The surface this nanobody covered was part helix and part loop. On the target, a response regulator from Sphingomonas (possibly just one domain of it), helices presented greasy side chains alongside an arginine and a few polar residues, and a neighboring loop carried a lysine, a proline and a phenylalanine. Every structure and binding outcome described here was computed, not measured.

The target sequence: MRNGYGNTILVVDDEERIRSIIGEHLDECGFKTVLACNGDDALLLVKKCPEIDLIITDVKMPGILNGFDFIESALASRPTLRTIIMSGFTDEAETRRHVAQRFLIKPFTMSYLENEVYGLLEIDS

The starting nanobody: QVQLVESGGGLAQAGGSLRLSCAASGRTSSNYIFAWFRQPPGKEREFVAAGLFGYDITYYADSVKGRFTISRDNAKNTVYLQMNSLKPEDTAVYYCAATDVFAGRGGPGFDYWGQGTQVTVSS

A model of the two together, with the target as the first chain:
């Protein structure tokens, strides 16, 4: 059953193909998705789009803000946002895991991501 | 439904090279992730490399970046791990794994696993 209706998710990753896979899957779940390729643009979208309920972001991205910095800045302005970080295997990612509510190590399946999103949004699945 | 068989392991000297093969049989698609994991002696199994080849996406553990390359030969339905600049800490049983990125089970695991191939790197 696809129960994403009424929720908007921001997906932030500089890798276009990863953004597309995640975005297409979440759209099939019924979510509205907003896409960004870096943390600086993502923060502007959080400011402009109050309907964003949940953020999924990569850690390493070009620009001024990495994913941890982006999440911290977004939560400072909107503490009710739900947050997921996607990461590779690095020591920095492990020490800052607490910055987001969920921490997913790449690679992962879309079913795994979907289950974490449903859990954060408290959607019965 | 998918069977995976690793080969190409063996004994190598530090600084040397090996190429591992993972032959896949059964139904796979461009939506499959293929991965290599390894289990060093007395340690937990750890991620090495993965490919979602239908989307030209690859992932590497930091410890192997620049030294290992994952690739696929579509004609042979075989995934490779080219291992260069080998170090003694690369000694492990190497496992091939696969899962469908969309239809796979919920959770962090891979659905299909090979039996493993031993790689030993001496000083």

Residues are numbered sequentially along each chain, not by an antibody scheme. Each trial mutated the best design so far, the parent, and was compared with it.

The first trial put lysine in place of the binder's Ile33, in CDR1, and this sharply weakened predicted binding. The isoleucine had rested against the target's Pro107, whereas the variant could not be placed reliably on the target. A proline ring offers nothing to balance a charge, so it was probably a poor neighbor for lysine.

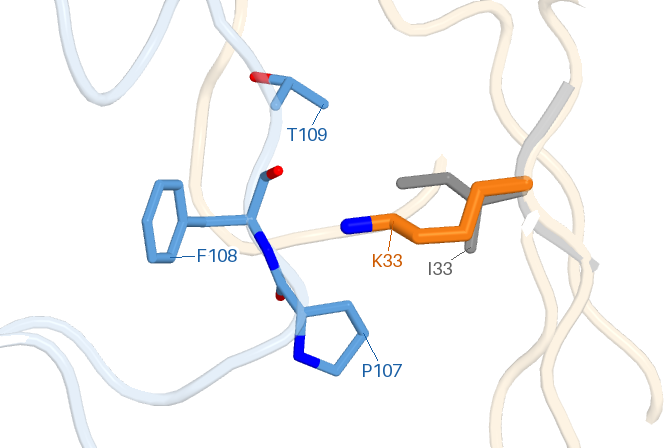
Lysine in place of Ile33, overlaid on the parent's pose near the target's Pro107, Phe108 and Thr109, with the old side chain gray, the new one orange and target residues blue. Dashes in these pictures mark polar contacts in a single prediction; only those that persist from model to model count as bonds in the text.

With glutamine in place of Asp100 in CDR3, the modelled interface bound far worse. The aspartate had only grazed the target's Thr109, yet no dependable pose emerged without it. So light a contact does not explain the loss, though the residue may have helped shape the binder's own loop.

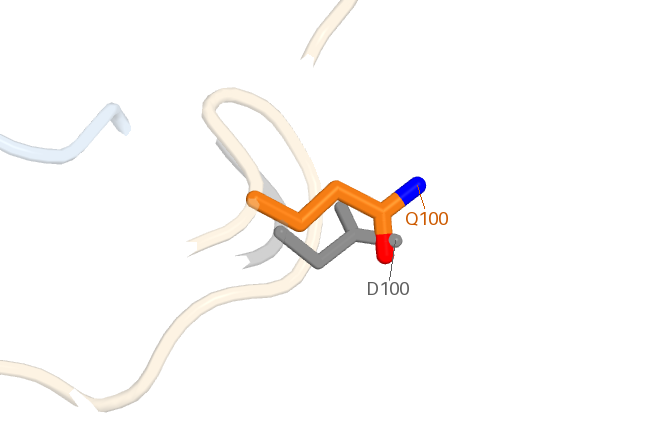
Glutamine in place of Asp100, with no target residue close enough to be drawn.

For phenylalanine in place of Ile57 in CDR2, together with glutamate in place of Gly107 in CDR3, the predicted outcome was a large loss. The isoleucine had leaned on the target's Arg17, and the glycine had brushed its Thr109, Tyr112 and Asn115. The variant's position was uncertain. Either larger side chain might have crowded the interface.

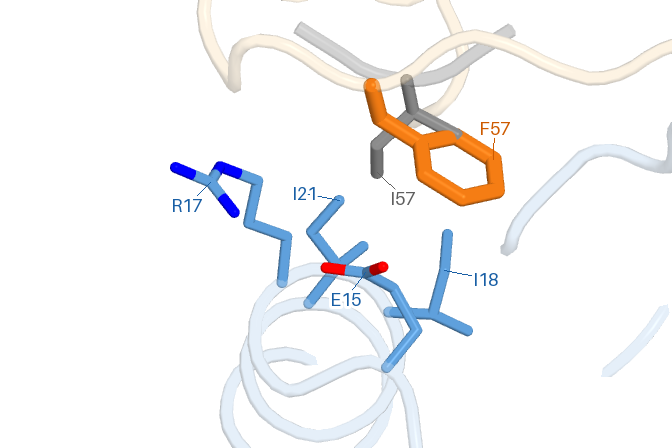
Phenylalanine in place of Ile57, with the target's Glu15, Arg17, Ile18 and Ile21.

A variant with phenylalanine in place of Tyr55 in CDR2 and threonine in place of Phe102 in CDR3 was predicted to lose much of its affinity. Both original rings had lain against the target's Ile21. Tyr55 had also made a backbone hydrogen bond to Arg17, while Phe102 had covered His25 and Met110 and made one to Ser111. No convincing pose remained. Shrinking a large hydrophobic residue to a small polar one seemed the likelier cause, but the mutations were not separated.

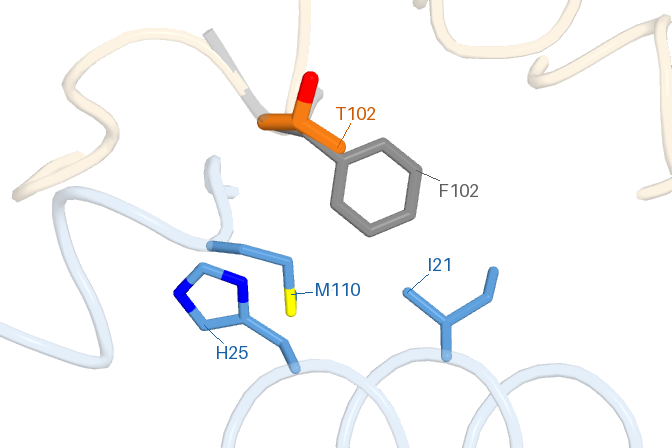
Threonine in place of Phe102, overlaid on the parent's pose beside the target's Ile21, His25 and Met110.

Serine in place of Arg105 and proline in place of Gly106, both in CDR3, strengthened predicted binding. The old residues had only skimmed the target. Now the serine formed a backbone hydrogen bond to the target's Thr109, and the proline nestled against its Ser111 and Asn115. Proline restricts a backbone that glycine leaves flexible, so it may have steadied the loop, although the gain belonged to the pair. This variant became the parent.

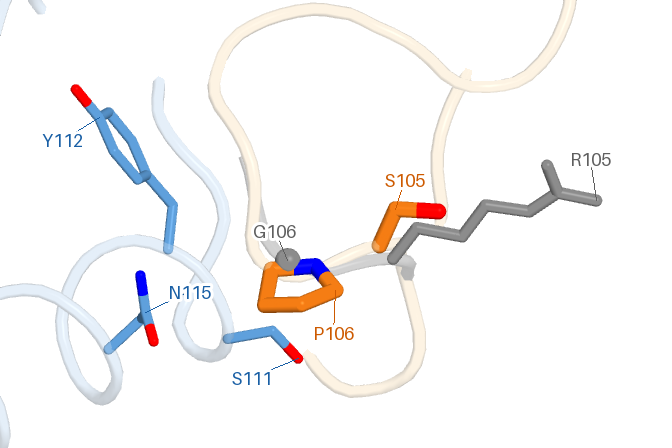
Proline in place of Gly106 and serine in place of Arg105, with the target's Ser111, Tyr112 and Asn115.

With leucine in place of the binder's Tyr55, the modelled interface bound better, and the mutation was carried forward. Leucine kept both the backbone hydrogen bond to the target's Arg17 and the packing on Ile21, suggesting that neither needed an aromatic ring. The binder's Asp56 lost its salt bridge to Arg17, so the contacts gave no obvious reason for the gain.

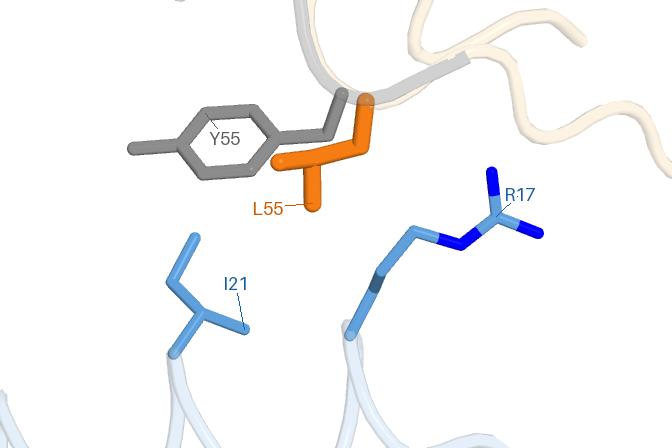
Leucine in place of Tyr55, with the target's Arg17 and Ile21.

The computed outcome for leucine in place of Val101 in CDR3 was a gain, giving a new parent. Valine had held the target's Met110 through a hydrogen bond between the two backbones. Leucine preserved that bond and also packed against the methionine, while the binder's Leu52 came into contact with the target's Pro107. The longer side chain probably filled hydrophobic space that valine could not reach.

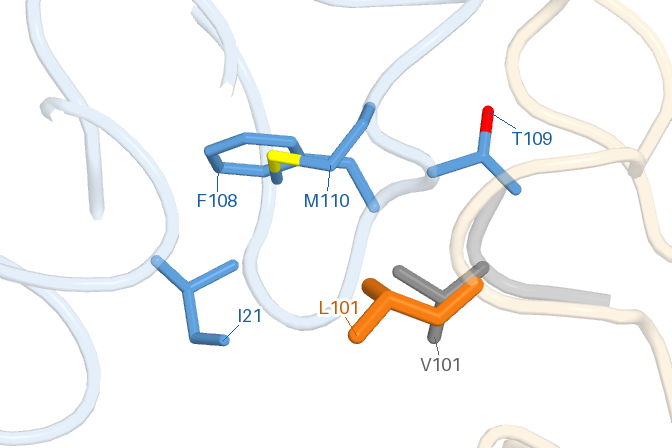
Leucine in place of Val101, with the target's Ile21, Phe108, Thr109 and Met110.

The variant with alanine in place of Ile57 and phenylalanine in place of Tyr59, both in CDR2, was expected to lose a great deal of affinity. In the parent, Ile57 had spanned the target's Glu15, Arg17 and Ile18, but alanine made no lasting contact. Phenylalanine sat on the target's Lys106 and Pro107 as tyrosine had, and the binder's Leu52 slipped off Pro107. The lost isoleucine packing was the more visible explanation, though the missing tyrosine hydroxyl could also have mattered.

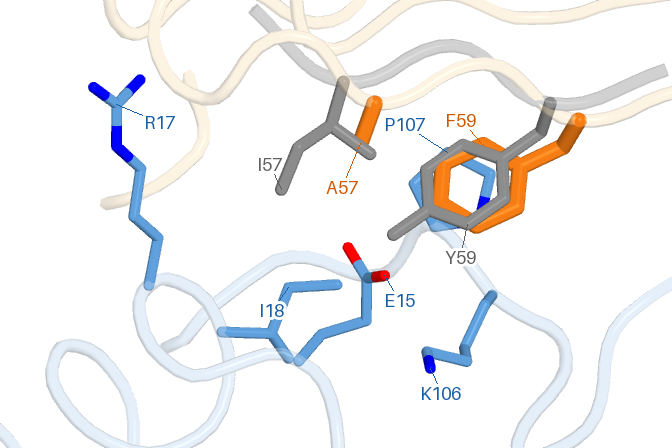
Phenylalanine in place of Tyr59 and alanine in place of Ile57, with the target's Glu15, Arg17, Ile18, Lys106 and Pro107.

Putting glutamate in place of Asp100 and isoleucine in place of Phe102 greatly weakened predicted binding. The aspartate had lightly touched the target's Thr109 and the phenylalanine had packed on its Ile21 and Met110, but the variant had no trustworthy pose. Keeping the charge at one position and the hydrophobicity at the other was not enough, which hinted that shape mattered at one or both.

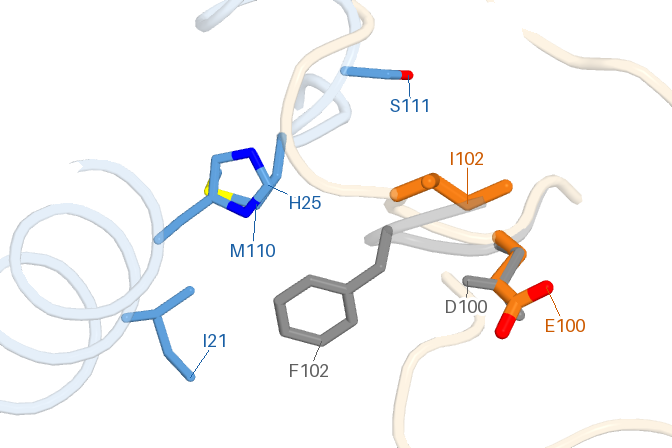
Isoleucine in place of Phe102 and glutamate in place of Asp100, overlaid on the parent's pose near the target's Ile21, His25, Met110 and Ser111.

With phenylalanine in place of Pro108 in CDR3, the modelled interface bound worse. The new ring met the target's Tyr112, just as proline had. Elsewhere, however, backbone hydrogen bonds disappeared, from the binder's Asp56 to the target's Arg17 and from the binder's Ser105 to the target's Thr109. The compact, rigid proline may have helped keep the nanobody properly seated.

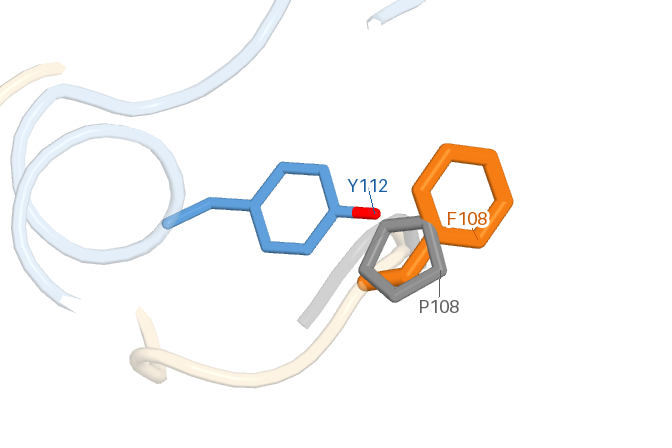
Phenylalanine in place of Pro108, with the target's Tyr112.

For isoleucine in place of the binder's Leu101, the predicted outcome was a loss. The backbone bond and packing with the target's Met110 both survived, but the binder's Leu52 no longer touched the target's Pro107. Isoleucine, like the earlier valine, branches right next to the backbone, and leucine's more distant branch may have fitted this spot better.

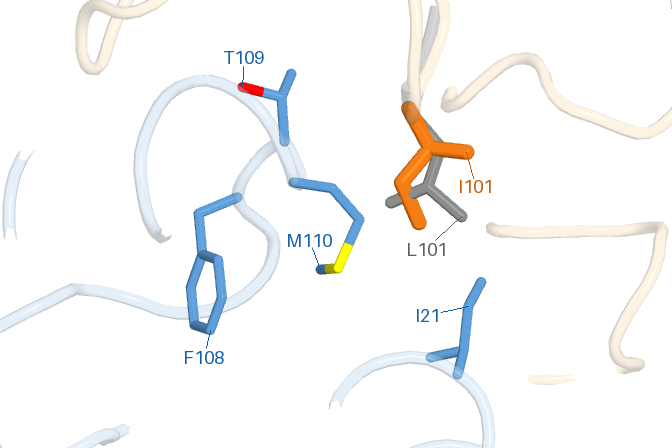
Isoleucine in place of Leu101, with the target's Ile21, Phe108, Thr109 and Met110.

The variant with methionine in place of the binder's Ile33 was predicted to lose affinity. Methionine kept the contact with the target's Pro107 and stretched on to its Phe108, so the contacts alone did not account for the drop. Like lysine, it is longer and more flexible than isoleucine, and it may have been costlier to hold in position.

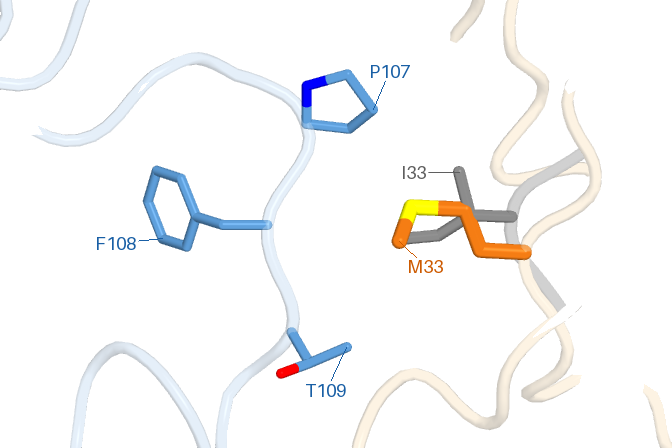
Methionine in place of Ile33, with the target's Pro107, Phe108 and Thr109.

Arginine in place of the binder's Tyr59 severely weakened predicted binding. The tyrosine had lain across the target's Lys106 and Pro107, and the variant found no reliable placement. An aromatic ring suits both a proline and the hydrocarbon stem of a lysine. Arginine probably gave up that fit while bringing like charges together.

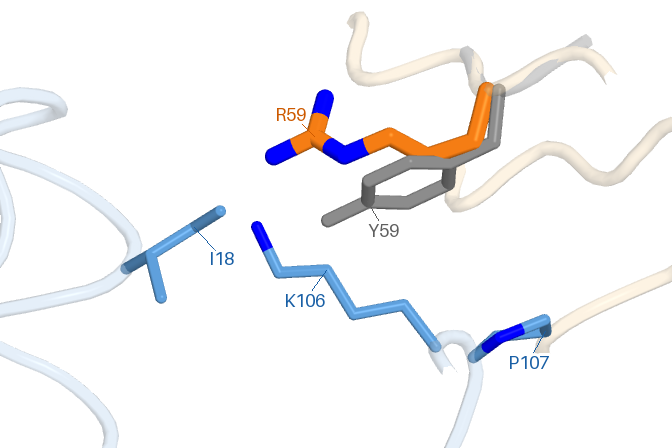
Arginine in place of Tyr59, with the target's Ile18, Lys106 and Pro107.

With tyrosine in place of Leu55 and arginine in place of Ser105, both returns to the binder's starting residues, the modelled interface bound better and the variant became the parent. Position 55 kept its contacts with the target's Arg17 and Ile21. Arginine retained the backbone bond to Thr109, so that bond had not required serine. The binder's Leu101 now reached the target's Ile21, while its Ile57 let go of Glu15. Since leucine had earlier beaten tyrosine, either arginine supplied the gain or the preference at 55 depended on the rest of the design.

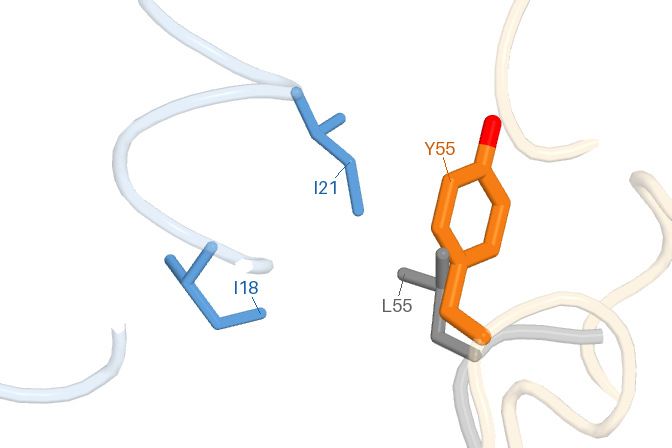
Tyrosine in place of Leu55, with the target's Ile18 and Ile21.

The computed outcome for leucine in place of the binder's Tyr55, combined with histidine in place of its Asp100, was a large loss. Leucine kept the bond to the target's Arg17 but left Ile21, and histidine, like aspartate, only grazed Thr109. In CDR3, Gly104 and Pro106 lost their hold on the target's Ser111, and Arg105 lost its bond to Thr109. New contacts from the binder's Ala103 to Ser111 and Ile57 to Glu15 did not compensate. Histidine may have disturbed the loop, though its effect was not isolated.

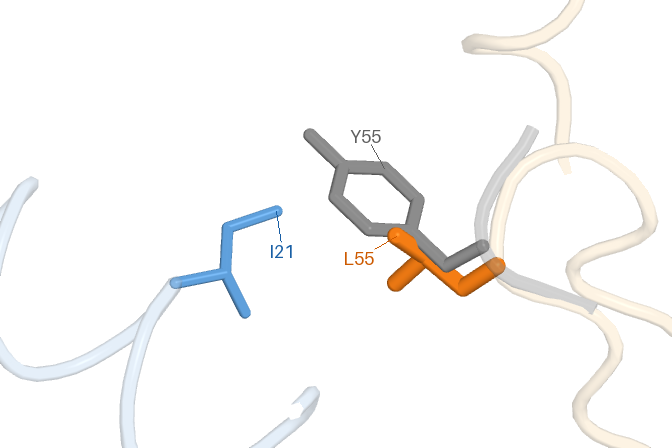
Leucine in place of Tyr55, with the target's Ile21.

The best design overall was therefore the one from the trial that restored Tyr55 and Arg105. It differed from the start only by proline in place of Gly106 and leucine in place of Val101, yet it was predicted to bind far better, with a confidently modelled interface.

The final nanobody: QVQLVESGGGLAQAGGSLRLSCAASGRTSSNYIFAWFRQPPGKEREFVAAGLFGYDITYYADSVKGRFTISRDNAKNTVYLQMNSLKPEDTAVYYCAATDLFAGRPGPGFDYWGQGTQVTVSS

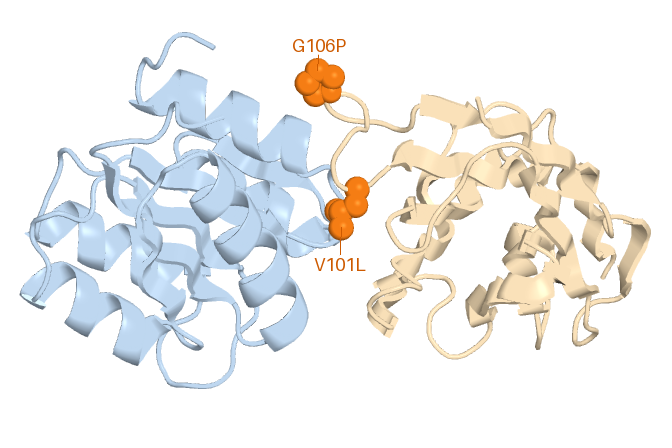
The whole final complex, with the target pale blue, the binder pale orange and the side chains that differ from the start as orange spheres.

Against this target, the predictions favored well-shaped hydrophobic cover for two patches. The target's Pro107 was surrounded by the binder's Ile33, Ala50, Leu52 and Tyr59, with framework Phe47 on the target's Phe89 nearby. Isoleucine did best at 33, and an aromatic ring kept the packing at 59. The target's Ile21 and Met110 were best served by leucine at binder position 101 and phenylalanine at 102, helped on Ile21 by position 55, where tyrosine or leucine could work depending on context. The binder's Ile57 covered the target's Arg17 and Ile18.

Around those patches, the models favored backbone hydrogen bonds to the target's Arg17, Thr109, Met110 and Ser111, and prolines at binder positions 106 and 108 against the target's Ser111 and Tyr112. They argued against positive charge beside the target's Pro107, a longer side chain at binder position 33, branching next to the backbone at 101 and a bulky ring at 108. Every variant that replaced the binder's Ile57 or Phe102 fared far worse, though always with a second mutation present. Replacing its Asp100 went just as badly, alone or in company, so the predictions favored keeping that aspartate despite how little it touched the target.